How can a small protein grip a surface where acidic side chains lie among greasy ones? Covering hydrophobic groups is favorable, but burying a charge without a partner is costly. That is the problem at this site on an Hpt domain-containing protein from Roseovarius, approached here with an 85-residue helical minibinder. Every structure and outcome below is a prediction, with no binding measurement behind it.

Target: MLGEHHSEKMPESMRRGIETLRVKFVDEMDSRILSIEAAVADIRNYETCTEAASAIAIAAHNLAGLAPSLGFEEIGTVAAETEQLWEKVRENALLRQCSESERQPALAKVEALLDLLEKTLEEEPFALCAS

Starting binder: SPSQARVLQVFHVVAMRYVYFVRNPEVMEKLLEAIEEYKEKILEAAEEGDVDRMRELLEEFKEEAQELYELNEILVAEEEAAAAQ

In silico complex, binder last:
């Protein structure tokens, strides 16, 4: 082992802390996916539901804030775009200005977000938390 | 429907995670029984188009699976303690 080099050095305690948060993020992913999907279903069933649009925007906001720091850059980017589109949908629903040309891109983006979250749930290291 | 497929995929991934971590054979038997039971119930709800019920069943499964996993951890710890004397 003489001469072995680690080109990207981070304090071990910091690396462990980030990995712990990353595992927790993935462990909670199933709940995030299901809550976002429920809100999307409400939008498809009720056309204009401000509560569902708000729920999507809030969930996307939280992902956009958290995911990049844990190494999930693509989730962060798509979540930020999702938030922006769904804030607009919510605002227009409050003004009773429902538009399919606005809803279609918003639905496409949140479905892309859900696909990324599902892929992350399937592919990332996992642990179960004991209570 | 896309919602149904999403719930089913989440169920399968969650179930497989519990299977990966359970080591006690008696707990594994109970877990596999729970997985099959809930899979059947979720598919029945899907045939009825009741996605809300599908989500409720998945949460019920998670609660049962978590209890089994916690029992597994107790039993494994007891087995390891007994082996170490």
């Amino acid at each position: 082992m003489l001469g072995e080099h680690h080109s990207e050095k981070m304090p071990e305690s910091m690396r462990r802390g980030i990995e712990t948060l990353r595992v927790k993020f993935v462990d909670e992913m199933d709940s995030r996916i299901l809550s976002i999907e429920a809100a999307v279903a409400d939008i498809r069933n009720y056309e204009t539901c401000t509560e569902a649009a708000s729920a999507i925007a809030i969930a996307a906001h939280n992902l956009a804030g958290l995911a990049p720091s844990l190494g999930f850059e693509e989730i962060g980017t798509v979540a930020a775009e999702t938030e922006q589109l769904w804030e607009k949908v919510r605002e227009n629903a409050l003004l009773r200005q429902c538009s399919e040309s606005e809803r279609q891109p918003a639905l496409a983006k949140v479905e892309a977000l859900l696909d990324l979250l599902e892929k992350t749930l399937e592919e990332e290291p996992f642990a179960l938390c004991a209570s | 429907s896309p919602s149904q497929a999403r719930v089913l995929q989440v169920f399968h991934v969650v179930a497989m995670r519990y299977v990966y971590f359970v080591r006690n054979p008696e707990v594994m038997e109970k877990l596999l029984e729970a997985i099959e039971e809930y899979k059947e119930k979720i598919l029945e709800a899907a045939e009825e188009g009741d996605v809300d019920r599908m989500r409720e069943l998945l949460e019920e499964f998670k609660e049962e699976a978590q209890e089994l996993y916690e029992l597994n951890e107790i039993l494994v710890a007891e087995e390891e303690a007994a082996a170490a004397q």

Substitutions are always in the binder, and the residues they touch are the target's. Each variant is compared with the parent sequence, the best design up to that point.

Q: In helix 1, R6 forms salt bridges with target E37, E111, D115 and E118 and lies against I33 and L114, while V13 touches L121 and E122. What does R6I+V13F do?

A: The modelled interaction gets much weaker, with no reliable placement of the binder. Isoleucine cannot pair with the acids, a likely cost, though the larger phenylalanine may also contribute.

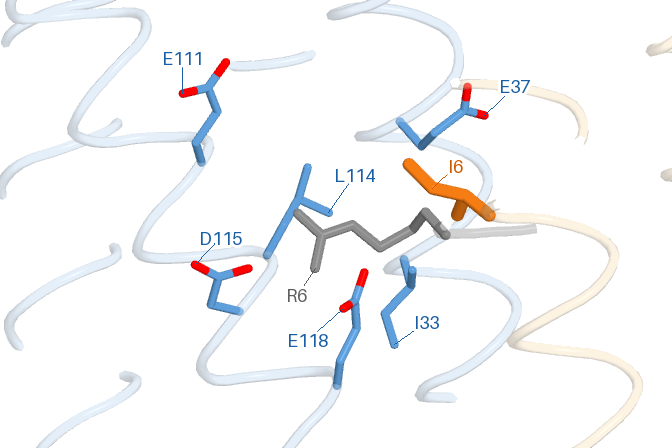
R6I near target E37, E111, D115 and E118, with the old side chain gray, the new one orange and target residues blue. Dashes in these pictures mark polar contacts in a single prediction; some don't hold up in repeat predictions, and the text doesn't count them.

Q: R17, also in helix 1, pairs with target D27, hydrogen-bonds to the L121 backbone and touches F126. V7 grazes L34. How does V7L+R17Q fare?

A: Computed binding goes down, and the pose becomes uncertain. Glutamine can hydrogen-bond but has no charge, which may matter beside D27.

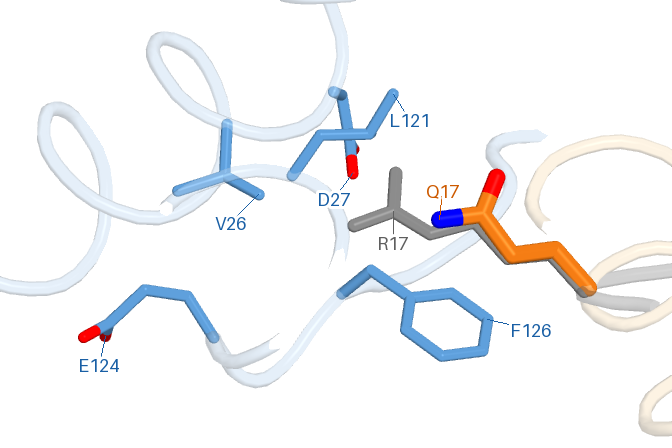
R17Q with target D27, L121 and F126.

Q: E70 in helix 3 hydrogen-bonds to target S131. What if it changes along with R17, the partner of D27, in R17W+E70M?

A: This is predicted to be very damaging, leaving no dependable pose. Both positions lose polar character, and either could be responsible.

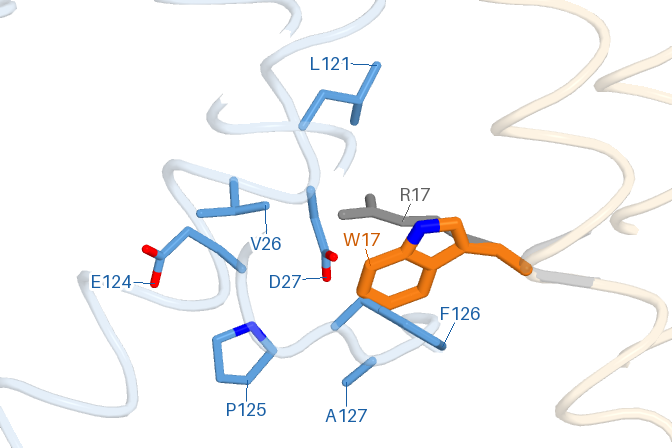
R17W near target D27, L121 and F126, overlaid on the parent's pose.

Q: R6 faces the target's acidic cluster, and E59 in helix 3 just brushes L34. What follows from R6E+E59D?

A: Computed binding falls sharply, and the binder finds no settled position. A carboxylate among carboxylates probably turns attraction into repulsion.

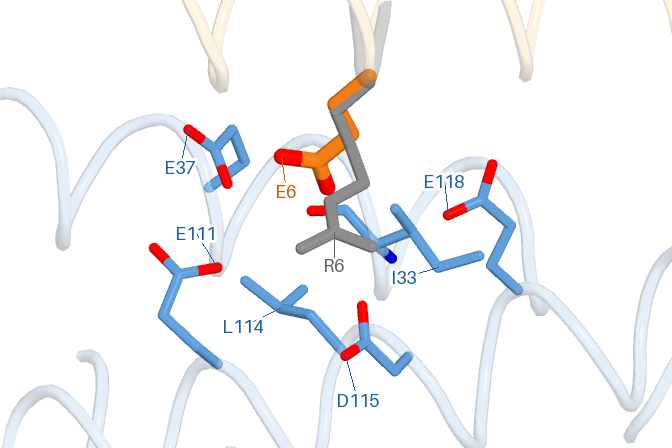
R6E near target E37, E111, D115 and E118, overlaid on the parent's pose.

Q: Consider R6K+V10A+Q66Y+E70Q. R6 bridges the acids, V10 rests on target D30, I33 and L34, and Q66 and E70 hydrogen-bond to the C129 backbone and S131. What happens?

A: The variant is expected to hurt badly, and its docking is unresolved. Lysine keeps the charge but lacks arginine's broad hydrogen-bonding group, and alanine covers less surface. With so many substitutions, none can be singled out.

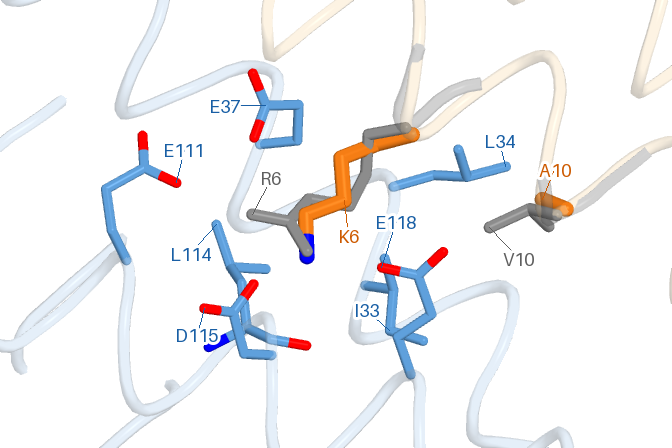
R6K and V10A near target I33, L34, E37 and E118, overlaid on the parent's pose.

Q: R6 also touches the target's hydrophobic I33 and L114, and Q66 bonds to the C129 backbone. What about R6W+Q66T?

A: The modelled interaction weakens greatly, without a trustworthy pose. Tryptophan offers hydrophobic surface but presumably leaves the surrounding acids unpaired.

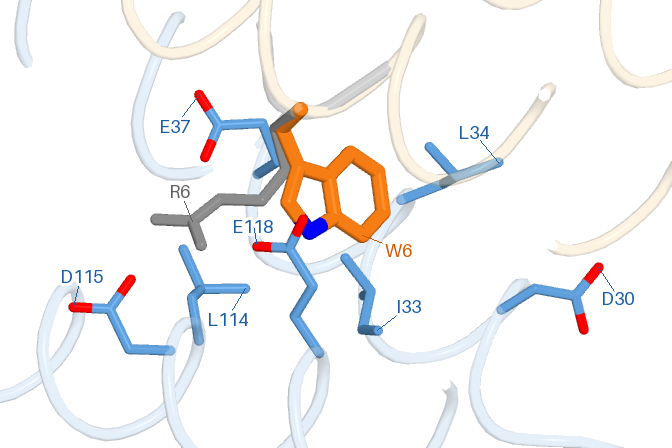
R6W near target I33, E37 and L114, overlaid on the parent's pose.

Q: R17 lies between target D27 and F126, and Y69 in helix 3 leans on L128. Where does R17F+Y69V lead?

A: To a steep drop in computed binding and no convincing arrangement. A ring beside F126 may not repay the lost charge, and valine may be too short to reach L128.

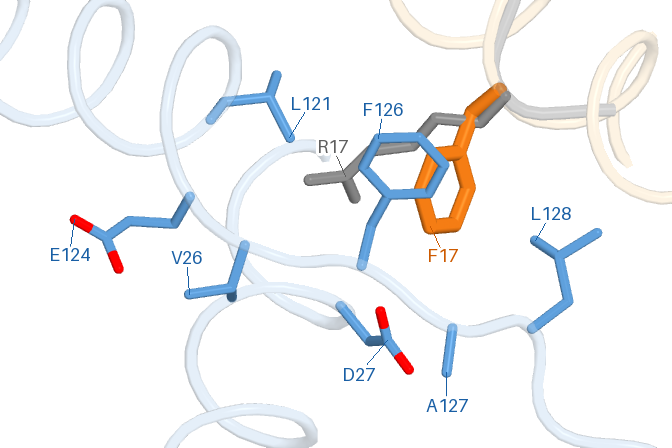
R17F near target D27, F126 and L128, overlaid on the parent's pose.

Q: In helix 1, V7 lightly touches target L34 and Y18 rests on L128. What is the effect of V7A+Y18Q?

A: It is predicted to be tolerated, with about the same result, and the parent sequence stays. Neither new residue keeps a steady contact, and the binder sits differently, so this says little about their value in the original pose.

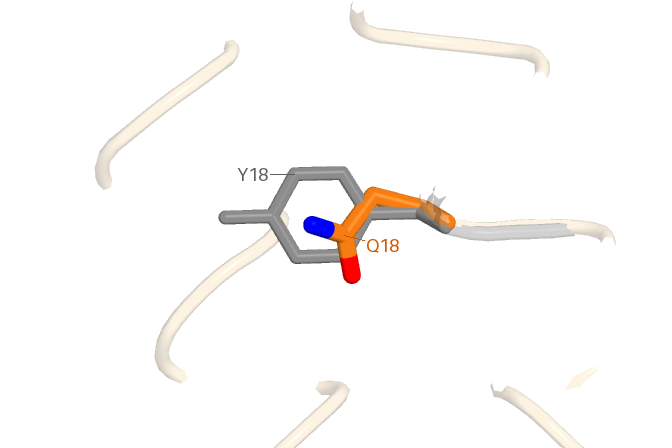
Y18Q, with the old binder overlaid on the new pose and no target residue near enough to draw.

Q: V14 in helix 1 touches target D30, while K62 in helix 3 pairs with D30 and hydrogen-bonds to S31. How does V14W+K62Y turn out?

A: It is expected to hurt severely, and no clear pose emerges. Large rings may crowd D30 just as it loses its positive partner.

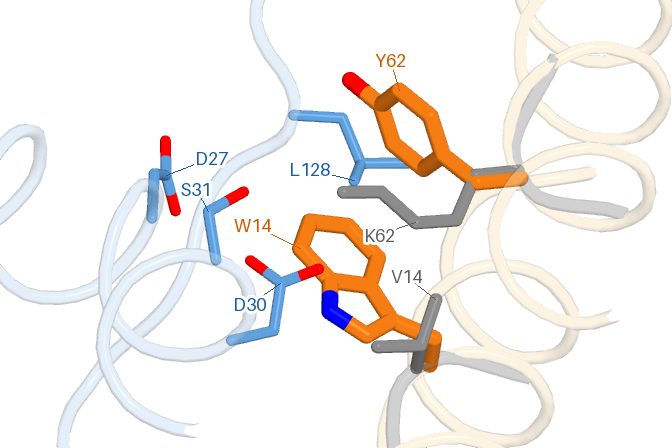
V14W and K62Y near target D27, D30 and S31, overlaid on the parent's pose.

Q: R17 contacts target D27, L121 and F126, and Q66 bonds to the C129 backbone. What comes of R17K+Q66W?

A: The modelled interaction gets stronger, and this becomes the parent sequence. W66 lies against L128, C129 and A130, and the binder's S3 gains a backbone hydrogen bond to E37. K17 stays positive but only skims V26, L121, A127 and L128. Added packing in the target's terminal loop could explain the gain, though neither substitution is tested alone.

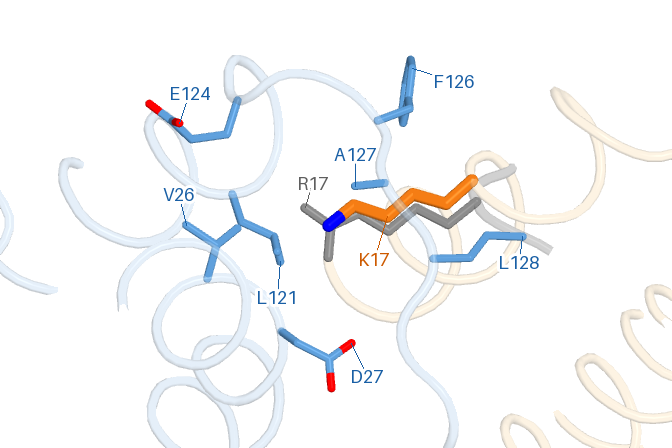
R17K with target V26, D27, L121 and F126.

Q: In helix 1, L8 has no lasting target contact and Q9 lies against E118. What does L8A+Q9R bring?

A: Computed binding goes up, and both substitutions are carried forward. R9 forms a salt bridge with E118, while A8 still makes no steady contact. The new charge pair is the likelier cause.

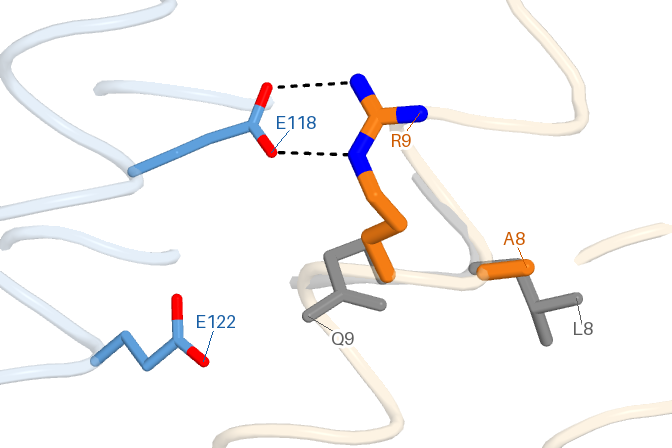
Q9R and L8A with target E118 and E122.

Q: The backbone of S3, early in helix 1, bonds to target E37, and in the current parent sequence K17 rests on F126. How does S3A+K17E do?

A: It is predicted to be highly damaging, and the binder's position becomes doubtful. Alanine retains a backbone, so suspicion falls more on the glutamate, placed near target D27 and E124.

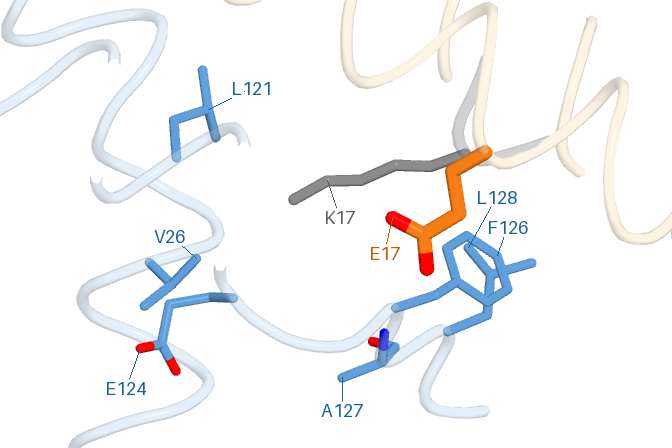
K17E near target L121, E124 and F126, overlaid on the parent's pose.

Q: K17 touches target F126, and K62 now bonds to the D27 backbone as well as pairing with D30. What results from K17R+K62S?

A: The modelled interaction becomes far weaker. R17 recovers its D27 salt bridge, and the binder's M54 and L58 settle against L34, but S62 has no steady contact. Since the starting design also has R17, losing K62 is the more plausible cause.

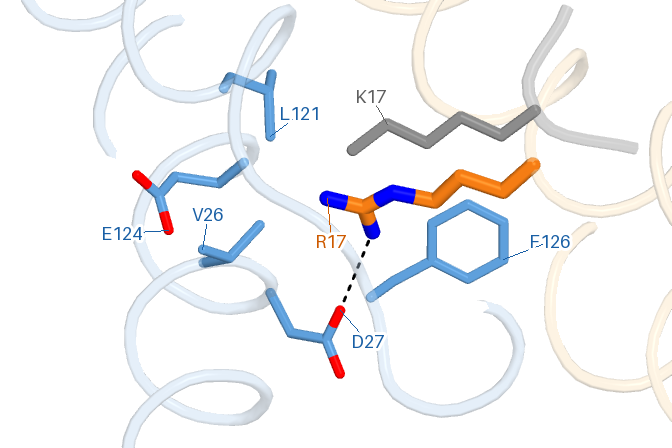
K17R with target D27, L121 and F126.

Q: With R6 in the target's acidic cluster and K17 against F126, what is expected of R6D+K17E?

A: It should hurt heavily, according to the prediction, which yields no firm pose. Both charge reversals probably repel this acidic surface.

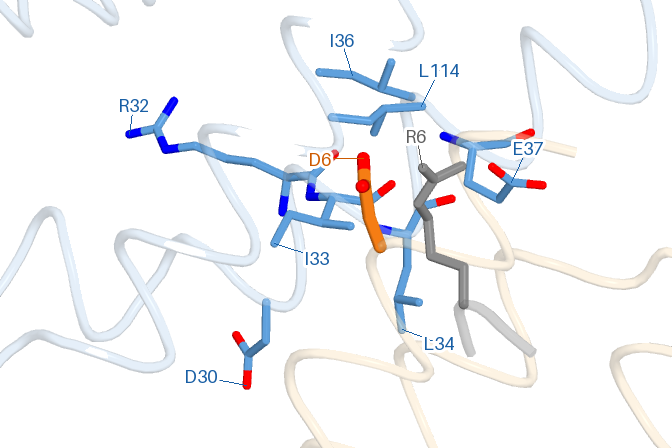
R6D near target D30, I33 and E37, overlaid on the parent's pose.

Q: F21 in helix 1 touches target F126. In helix 3, M54 grazes L34, W66 lies on L128 and A84 has no steady contact. What about F21H+M54A+W66Q+A84S?

A: The set is predicted to be advantageous and becomes the parent sequence. H21 hydrogen-bonds to the F126 backbone and touches L128. Q66 only brushes L128 and C129, and A54 and S84 make no steady contact. Elsewhere, the binder's S3 trades its backbone bond to E37 for a side-chain one and V51 meets E37, while P2 and V7 leave A38 and L34. Histidine may suit the loop by combining a ring with hydrogen bonding, but credit cannot be assigned. Tryptophan at 66 is apparently dispensable here.

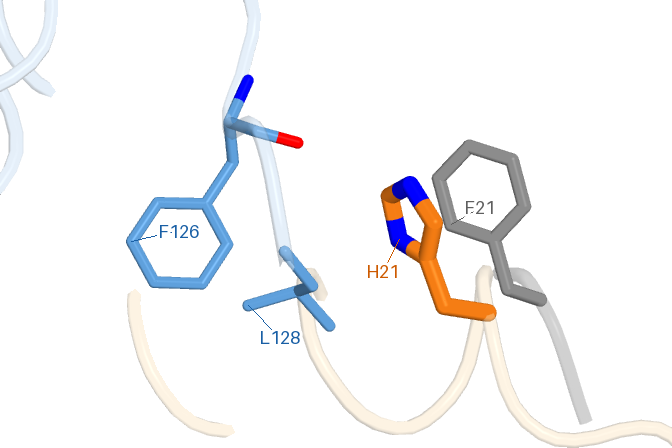
F21H with target F126 and L128.

Q: R9 pairs with target E118, and E70 hydrogen-bonds to S131. What does R9E+E70D do?

A: Computed binding drops a long way. The pose shifts, with E9 close to the like-charged D30, and the shorter D70 has no steady contact. Replacing a salt bridge with repulsion probably accounts for much of this.

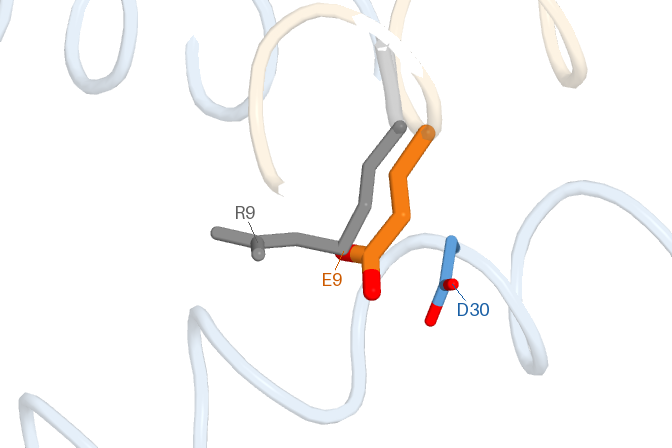
R9E near target D30, with the old binder overlaid on the new pose.

Q: V13 touches target L121 and E122, and Y18 touches F126 and L128. How does V13T+Y18I compare?

A: Computed binding is essentially unchanged, and the parent sequence is kept. T13, shaped much like valine, holds the same contacts, while I18 keeps only L128. The binder's V14 now reaches F126 and K17 bonds to the E122 backbone, perhaps compensating.

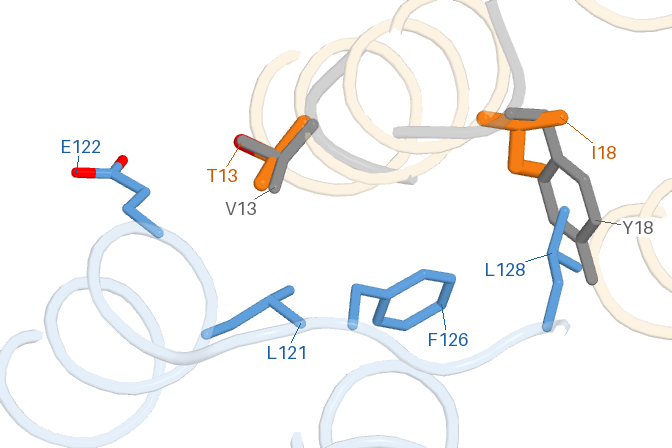
V13T and Y18I with target L121, E122, F126 and L128.

The best design overall is the F21H+M54A+W66Q+A84S variant, which differs from the start by L8A+Q9R+R17K+F21H+M54A+A84S. Its modelled interaction is much stronger than the starting one, and its interface is predicted with confidence.

Final binder: SPSQARVARVFHVVAMKYVYHVRNPEVMEKLLEAIEEYKEKILEAAEEGDVDRARELLEEFKEEAQELYELNEILVAEEEAAASQ

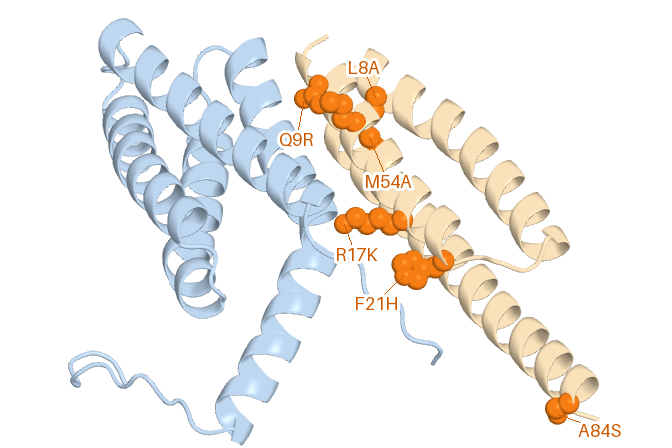
The final complex, with the target pale blue, the binder pale orange and side chains that differ from the start as orange spheres.

The predictions favor a binder that brings positive charge to this target's acids, though every variant combines substitutions, so single positions are judged by inference. Arginine belongs at binder position 6, facing E37, E111, D115 and E118; every variant replacing it does much worse, even the one with lysine. Arginine at 9 pairs with E118, lysine at 62 pairs with D30, and 17 suits lysine or arginine near L121 and F126.

Between these charges, compact side chains at binder positions 10, 13 and 14 cover target D30, I33, L34 and L121, with threonine tolerated at 13. The target's F126 and L128 are met by the binder's H21, Y18 and Y69, with room for variation at 18, while E70 bonds to S131. The predictions argue against acids at 6, 9 or 17, and against trading the positive residues at 6, 17 or 62 for neutral or bulky aromatic ones.